Researcher: The target is a helicase C-terminal domain-containing protein from Clostridium, with this sequence: MIEPRTILTRLDINKCIPFVVYDYLKWSITTGRKIMIFVPKEKNIKKISSYIKEYLNNLLENKLYLYDKSDEKSISKFLNSGNAVLITDSFESFMPNMKNTDIMVYFADNSKFTYKKFVYLCGSVVRGEKDLKGEVIFLANRETEDMEKAKNITRNFNKEAWNMGLLSV

The starting design is a 73-residue minibinder: NKIYTPEEKEAAKKEMKEILINMVLSGGPGALKSALSGSIIEDLFSDIDLSDDDIKDVLSGVRQAVREEMRRL

The two are predicted to dock like this:
């Protein structure tokens, strides 16, 4: 199970997206990977997508998908793509079937994101190939108790599972 | 101690089951034992006040779902 990584940076939806986000998206697409960006509210989908299109339009042409619970076709297109970006505010049952996909939780300090949701996301990252591992990134202004609890749970689960796996060999 | 409607109880059981299945399928050897341990259940679901029978039903469903997925692999 992937242990999440926290990036603390100034997040102001009315100004811009941090440069680290653009760098990560560029890296993801150019290396043939997918990324799912979780946002706390439906209105954040439109705002973040507009910033991404402004700076990365040539790179992301026909590779940026938006999902707000009403567009099942965007999910199907994202899953079938070799490299793509999906922006969503929704947790869905398709996530455990993703491959070569990284997850970014944008505004991970928002109260919409609980430690249970974080643990679910950490379990949804593709786990098939040794050489290709998914990441889960918490992008936030500050660290929260829910973020720390999720990290501790994932860490303890991995330690316990590894120990029990050694005993069962 | 919350009193659940039947709908709220089934939603809580579904949530617990989905998280546990996802953890097990994302883990290596020993993941099933670890995910079903009292310590992991307590860490994740201390805010859910389900009966012992409801918890046993969820854990049985998790074992079955994981067994079926392992059969496909």
């Amino acid at each position: 199970m992937i242990e999440p990584r926290t990036i603390l940076t100034r997040l102001d939806i009315n100004k811009c997206i941090p440069f680290v986000v653009y760098d990560y998206l560029k890296w993801s697409i150019t290396t043939g990977r997918k990324i799912m960006i979780f946002v706390p509210k439906e209105k954040n989908i439109k705002k973040i997508s507009s910033y991404i299109k402004e700076y990365l339009n040539n790179l992301l042409e026909n590779k940026l998908y938006l999902y707000d619970k009403s567009d099942e076709k965007s999910i199907s297109k994202f899953l079938n793509s070799g490299n793509a970006v999906l922006i969503t505010d929704s947790f869905e049952s398709f996530m455990p079937n993703m491959k070569n996909t990284d997850i970014m939780v944008y505004f991970a300090d928002n109260s919409k994101f609980t430690y249970k949701k974080f643990v679910y996301l950490c379990g949804s990252v593709v786990r098939g190939e040794k050489d290709l591992k998914g990441e889960v990134i918490f992008l936030a202004n500050r660290e929260t108790e829910d973020m720390e609890k999720a990290k501790n749970i994932t860490r303890n689960f991995n330690k316990e599972a590894w120990n029990m796996g050694l005993l069962s060999v | 101690n919350k009193i659940y409607t039947p709908e709220e109880k089934e939603a809580a059981k579904k949530e617990m089951k989905e998280i546990l299945i996802n953890m097990v399928l994302s883990g290596g050897p020993g993941a099933l034992k670890s995910a079903l341990s009292g310590s992991i259940i307590e860490d994740l679901f201390s805010d859910i006040d389900l009966s012992d029978d409801d918890i046993k039903d969820v854990l049985s469903g998790v074992r079955q779902a994981v067994r079926e997925e392992m059969r496909r692999l």

How does it sit?

Modeller: Every structure and outcome here comes from computation, with no laboratory measurement behind it. On binder helix 1, I19 lies against target K116 and Y120, and M23 against target M1, V119 and F157. Helix 2 covers the target's surface from F157 to M164, while helix 3 reaches its Y115, I153 and F157. Binder E15 and D47 form salt bridges with target K116.

Researcher: What do I19G and S26W do together in helix 1?

Modeller: Predicted affinity falls sharply, so the starting design remains the incumbent. Glycine removes the side chain resting on target K116 and Y120 and tends to loosen helices. Tryptophan may crowd target M1 and G123, where the serine fits. The variant has no reliable pose, and either replacement could be responsible.

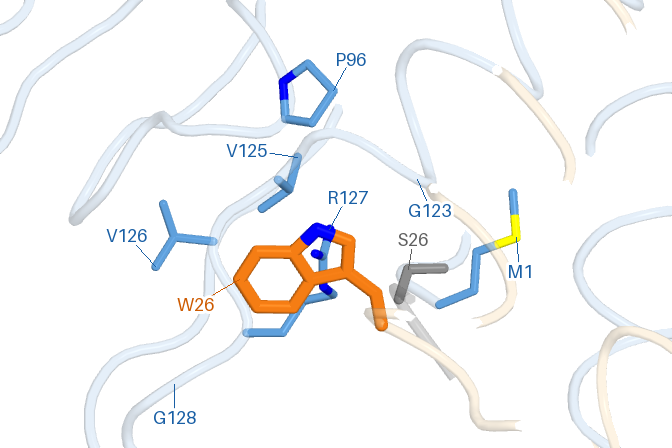
S26W with the variant overlaid on the earlier pose, showing the old side chain in gray, the new in orange, and target residues including M1 and G123 in blue. Dashes in these pictures mark polar contacts in a single prediction; some don't hold up in repeat predictions, and the text doesn't count them.

Researcher: What about S34A in helix 2?

Modeller: The calculation favors it, and it becomes the incumbent. Serine hydrogen-bonds to target E160 and the backbone of F157. Alanine gives up those bonds but still nestles against F157, E160 and A161. Its preference for helices and lower cost of burial may outweigh the loss.

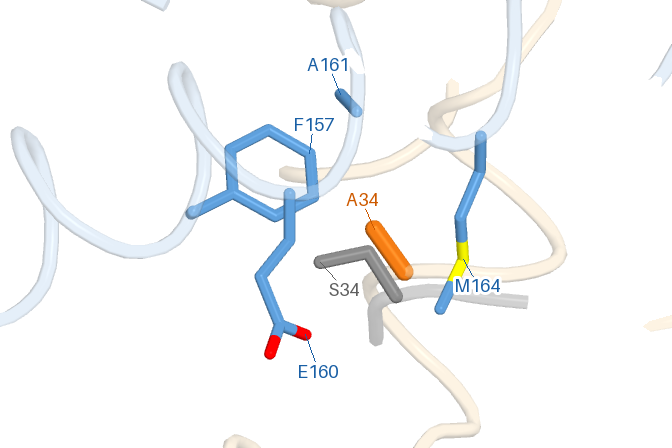
S34A beside target F157, E160, A161 and M164.

Researcher: And N22I in helix 1?

Modeller: It is predicted to be neutral and is not kept. In the incumbent, asparagine hydrogen-bonds to target S124, R127 and the Y120 backbone. Isoleucine instead makes nonpolar contact with P96, Y120, G123 and S124, while binder S26 loses its backbone bond to target M1. The gains and losses seem to cancel.

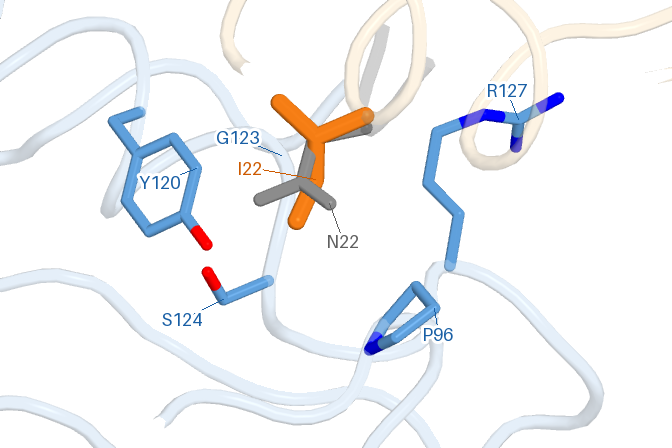
N22I among target P96, Y120, G123, S124 and R127.

Researcher: How does D43L in helix 3 fare?

Modeller: It is far inferior by the score. Both side chains touch target I153, so the local contact explains little. Across the interface, binder E15, N22 and S26 lose polar links to target K116, R127 and M1, respectively, which suggests that the binder shifts.

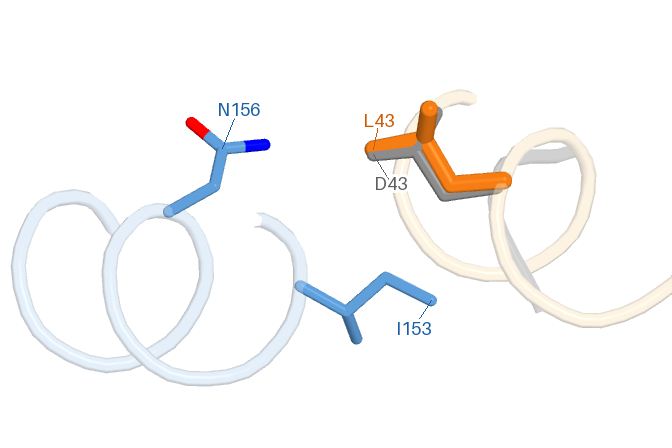
D43L next to target I153 and N156.

Researcher: Suppose M23F in helix 1 comes with I40K and D43N in helix 3?

Modeller: The modelled interaction gets much weaker, and the binder's placement becomes uncertain. Phenylalanine may be too rigid for the space methionine fills between target M1, V119 and F157. Lysine puts a charge where isoleucine meets F157, and asparagine removes one beside target I153. Their effects cannot be separated.

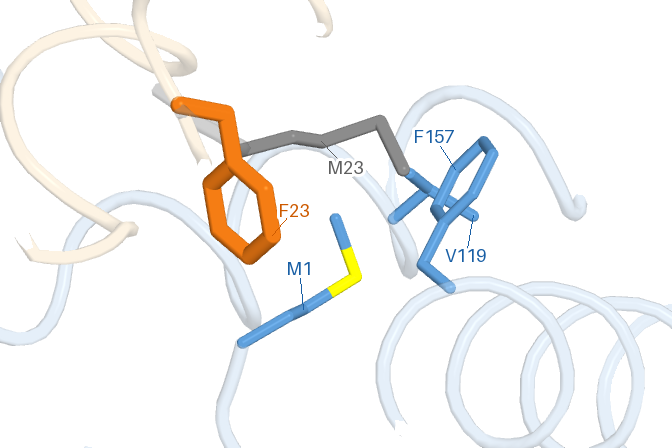
M23F with target M1, V119 and F157.

Researcher: What happens with E15Y, N22Y and A34V, spanning helices 1 and 2?

Modeller: That variant is strongly disfavored by the calculation, with no dependable pose. It removes the acid paired with target K116, puts a large ring near target G123, and adds branching where alanine fits against target F157 and A161. Lost charge pairing and crowding are both plausible causes.

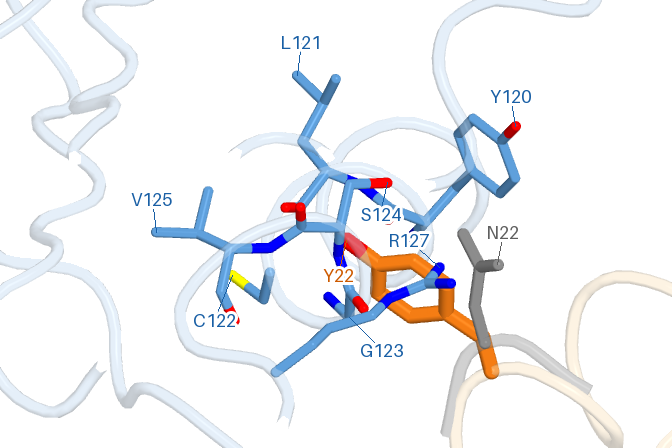
N22Y superimposed on the earlier pose, near target Y120, G123, S124 and R127.

Researcher: And L44I in helix 3?

Modeller: Predicted affinity is about unchanged, so leucine stays. Isoleucine keeps the backbone hydrogen bond to target Y115 and the contact with I153, but no longer reaches V119. Apparently that last contact is dispensable at this position.

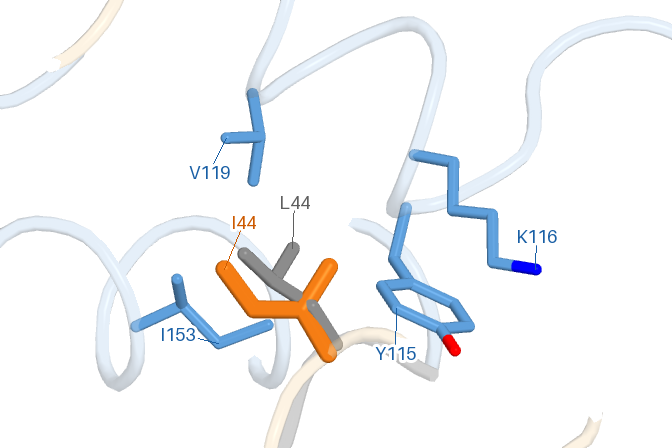
L44I beside target Y115, K116, V119 and I153.

Researcher: What about N22I and G27I in helix 1, with I48L in the loop after helix 3?

Modeller: Predicted affinity rises, and all three join S34A in the incumbent. Glycine has no lasting contact, whereas I27 reaches target F157 and L167. I22 again lies across target P96, Y120, G123 and S124, and L48 only grazes target Y115 and K116. Binder M16 and I19 also gain contact with target K116 and V119, respectively. Since N22I alone is neutral, the added hydrophobic coverage from I27 is a plausible contributor, though this variant does not isolate it.

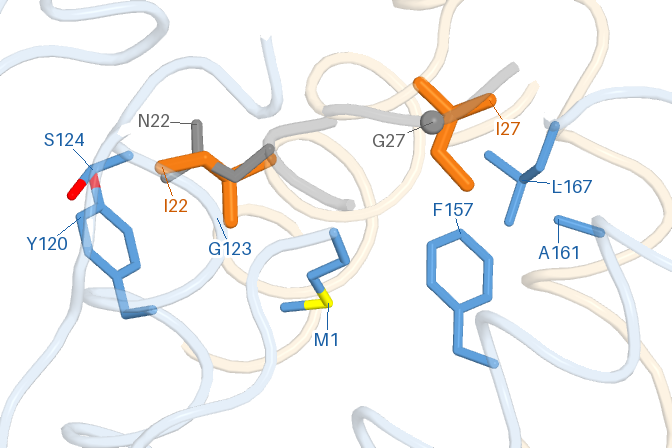
N22I and G27I with target residues including Y120, S124, F157 and L167.

Researcher: How do I22E and S26T in helix 1 compare with that?

Modeller: They are predicted to be severely deleterious, leaving no trustworthy pose. Glutamate may bury an unpaired charge where isoleucine covers target P96 and Y120. Threonine adds a branch close to target M1 and G123, where space could be tight.

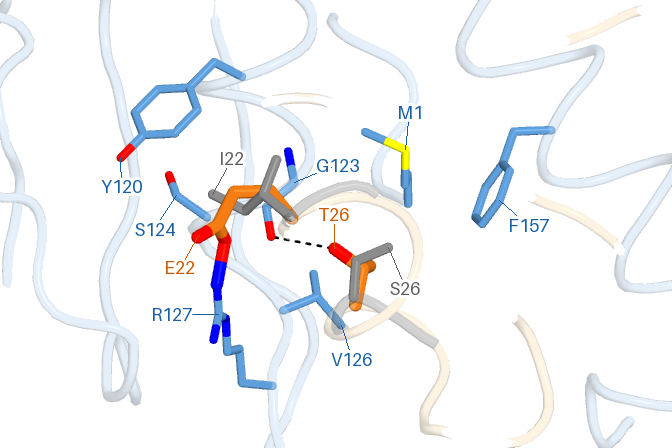
I22E and S26T near target M1, Y120, G123 and S124.

Researcher: And A31F with A35G in helix 2?

Modeller: The pair is far inferior by the score. Binder A31 only brushes the target, while F31 spreads over its F157, A161, M164 and L166. However, G35 loses alanine's contact with target F157, and helix 1 gives up contacts with target K116, V119 and G123. The ring may displace the binder, or glycine may destabilize the helix.

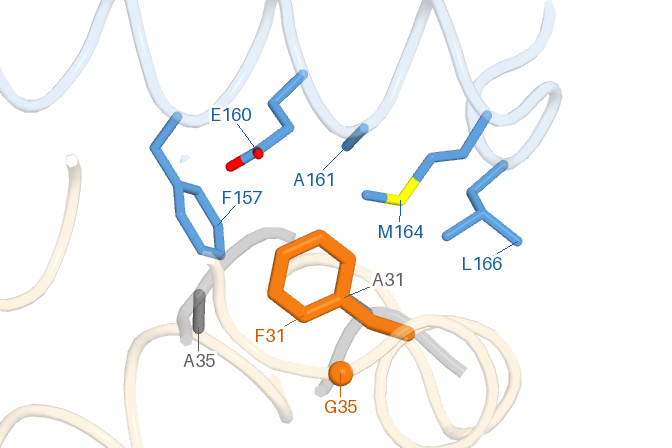
A31F and A35G alongside target F157, E160, A161, M164 and L166.

Researcher: What comes of M16K and M23S in helix 1, plus K33E in helix 2?

Modeller: Predicted affinity drops steeply, and no clear binding arrangement emerges. Lysine could repel target K116, which binder M16 touches. Serine is probably too short to replace methionine between target M1, V119 and F157, and K33E reverses a charge beside target M164. Any of these might contribute.

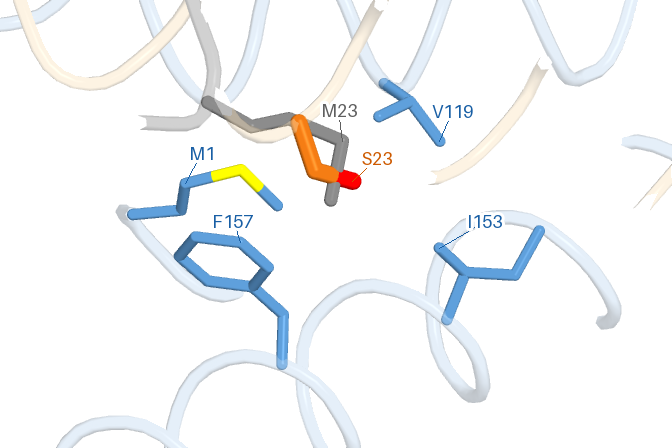
M23S with target M1, V119, I153 and F157.

Researcher: What about I22D in helix 1 with L44F in helix 3?

Modeller: The calculation strongly disfavors them and cannot place the binder reliably. Aspartate brings a charge to the patch around target Y120, and phenylalanine may overfill leucine's space by target I153. Both variants with an acid at binder position 22 fare poorly, but each carries a second replacement.

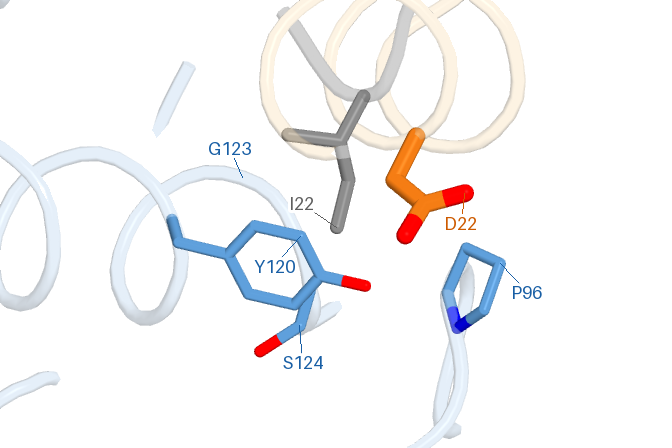
I22D overlaid on the earlier pose, with target P96, Y120, G123 and S124.

Researcher: And the reversion I27G in helix 1?

Modeller: The modelled interaction gets weaker, so isoleucine stays. Glycine loses target L167 and scarcely reaches F157, and binder A35 loses its contact with F157 too. This isolates a benefit from I27, probably through covering those hydrophobic residues and helping to seat helix 2.

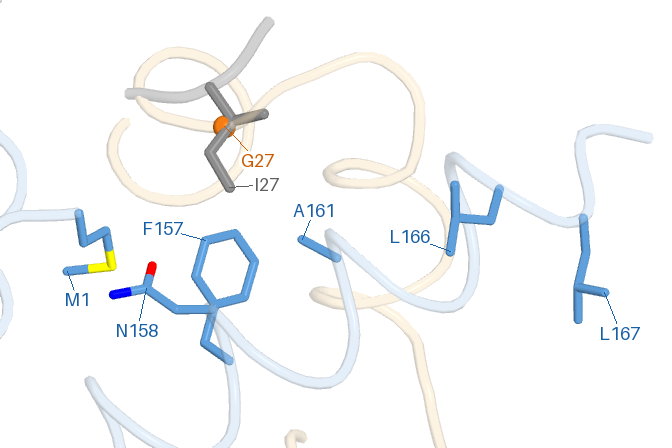
I27G near target F157, A161, L166 and L167.

Researcher: What does A35G do alone in helix 2?

Modeller: It is predicted to be highly deleterious. Alanine's methyl group rests on target F157, whereas glycine keeps no stable contact. Binder K33 and A34 also lose target M164 and F157, respectively, so the methyl may support both packing and helix shape. This replacement could be enough to explain the earlier result with A31F.

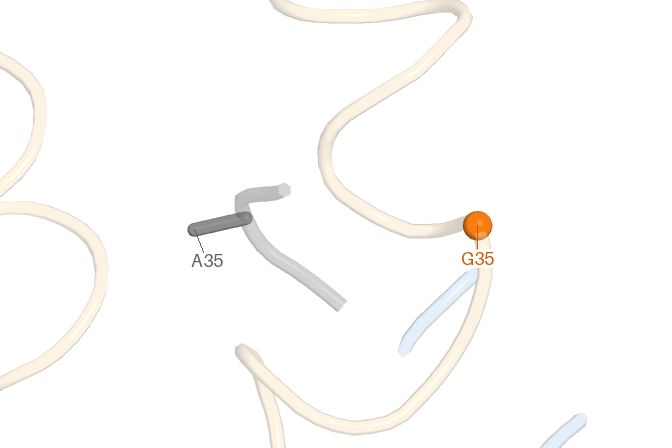
A35G with the old binder laid onto the new pose and no target residue near enough to draw.

Researcher: How about I19V in helix 1 with L73Q at the C-terminus?

Modeller: This variant is superior by the score and becomes the incumbent. Valine keeps target K116 and V119 but lets go of Y120, while binder E15 gains a salt bridge to target K117. Neither residue at binder position 73 holds a target contact. The smaller valine may let helix 1 settle differently, though an indirect effect of glutamine remains possible.

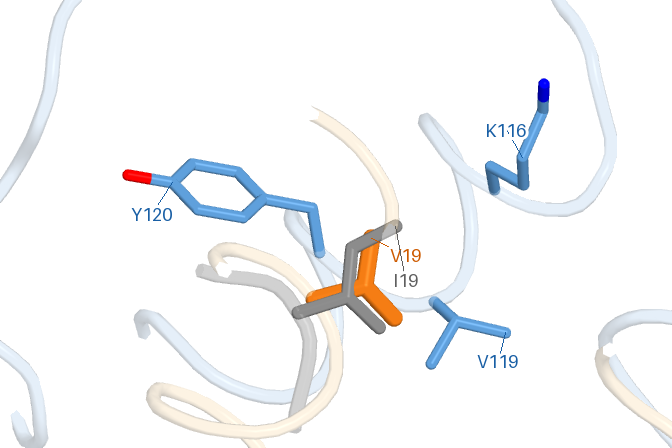
I19V beside target K116, V119 and Y120.

Researcher: And I41V in helix 3?

Modeller: It is predicted to be neutral, and the incumbent stands. Neither side chain consistently engages the target, which probably explains why trimming a methyl group matters so little.

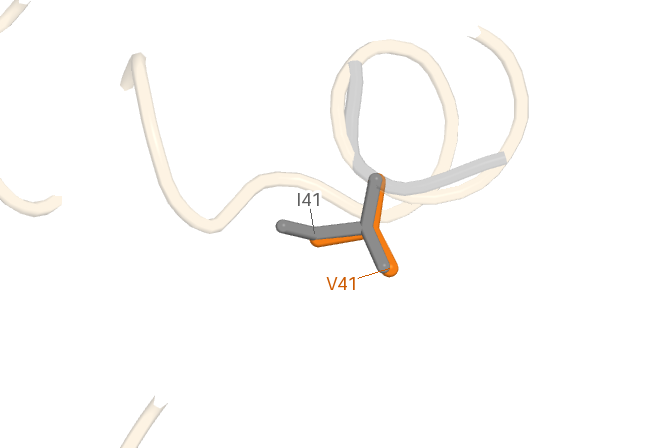
I41V, with no target residue close enough to show.

Researcher: Which design is best overall?

Modeller: The one carrying I19V, N22I, G27I, S34A, I48L and L73Q. It is far superior to the start by the score, and its interface is predicted with confidence. Its sequence is: NKIYTPEEKEAAKKEMKEVLIIMVLSIGPGALKAALSGSIIEDLFSDLDLSDDDIKDVLSGVRQAVREEMRRQ

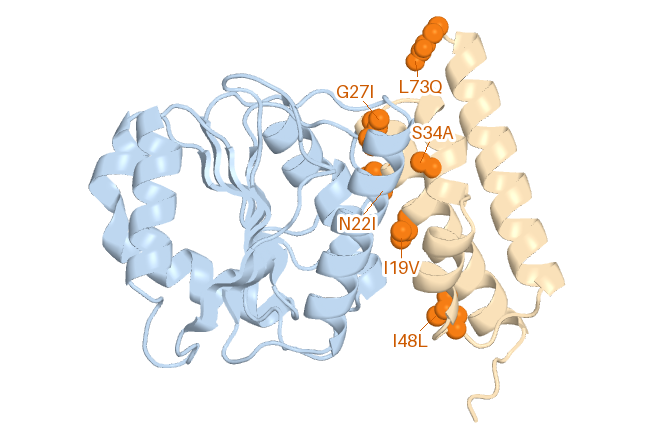
The whole final complex, with the target pale blue, the binder pale orange and side chains that differ from the start as orange spheres.

Researcher: What does this target want from a binder?

Modeller: The predictions favor close hydrophobic coverage of target F157, supplied by binder M23, I27, A34, A35 and I40. Single replacements give the clearest guidance: isoleucine over glycine at 27, alanine over serine at 34, and alanine over glycine at 35.

They also favor a design with moderately sized nonpolar residues at binder 19 and 22, along the target helix from K116 to S124, although that evidence comes from combined replacements. Leucine or isoleucine serves at binder 44, against target I153. Around this core, binder E15 pairs with target K116 and K117, and binder D47 with target K149. Binder D43 hydrogen-bonds to target N156 and is much preferred to leucine.

The calculations argue against glycine at binder 27 or 35. More tentatively, since these replacements come in groups, they discourage charge at binder 22 or 40, stripping down the side chains at 19 or 23, and adding aromatic bulk at 22, 23, 26 or 44.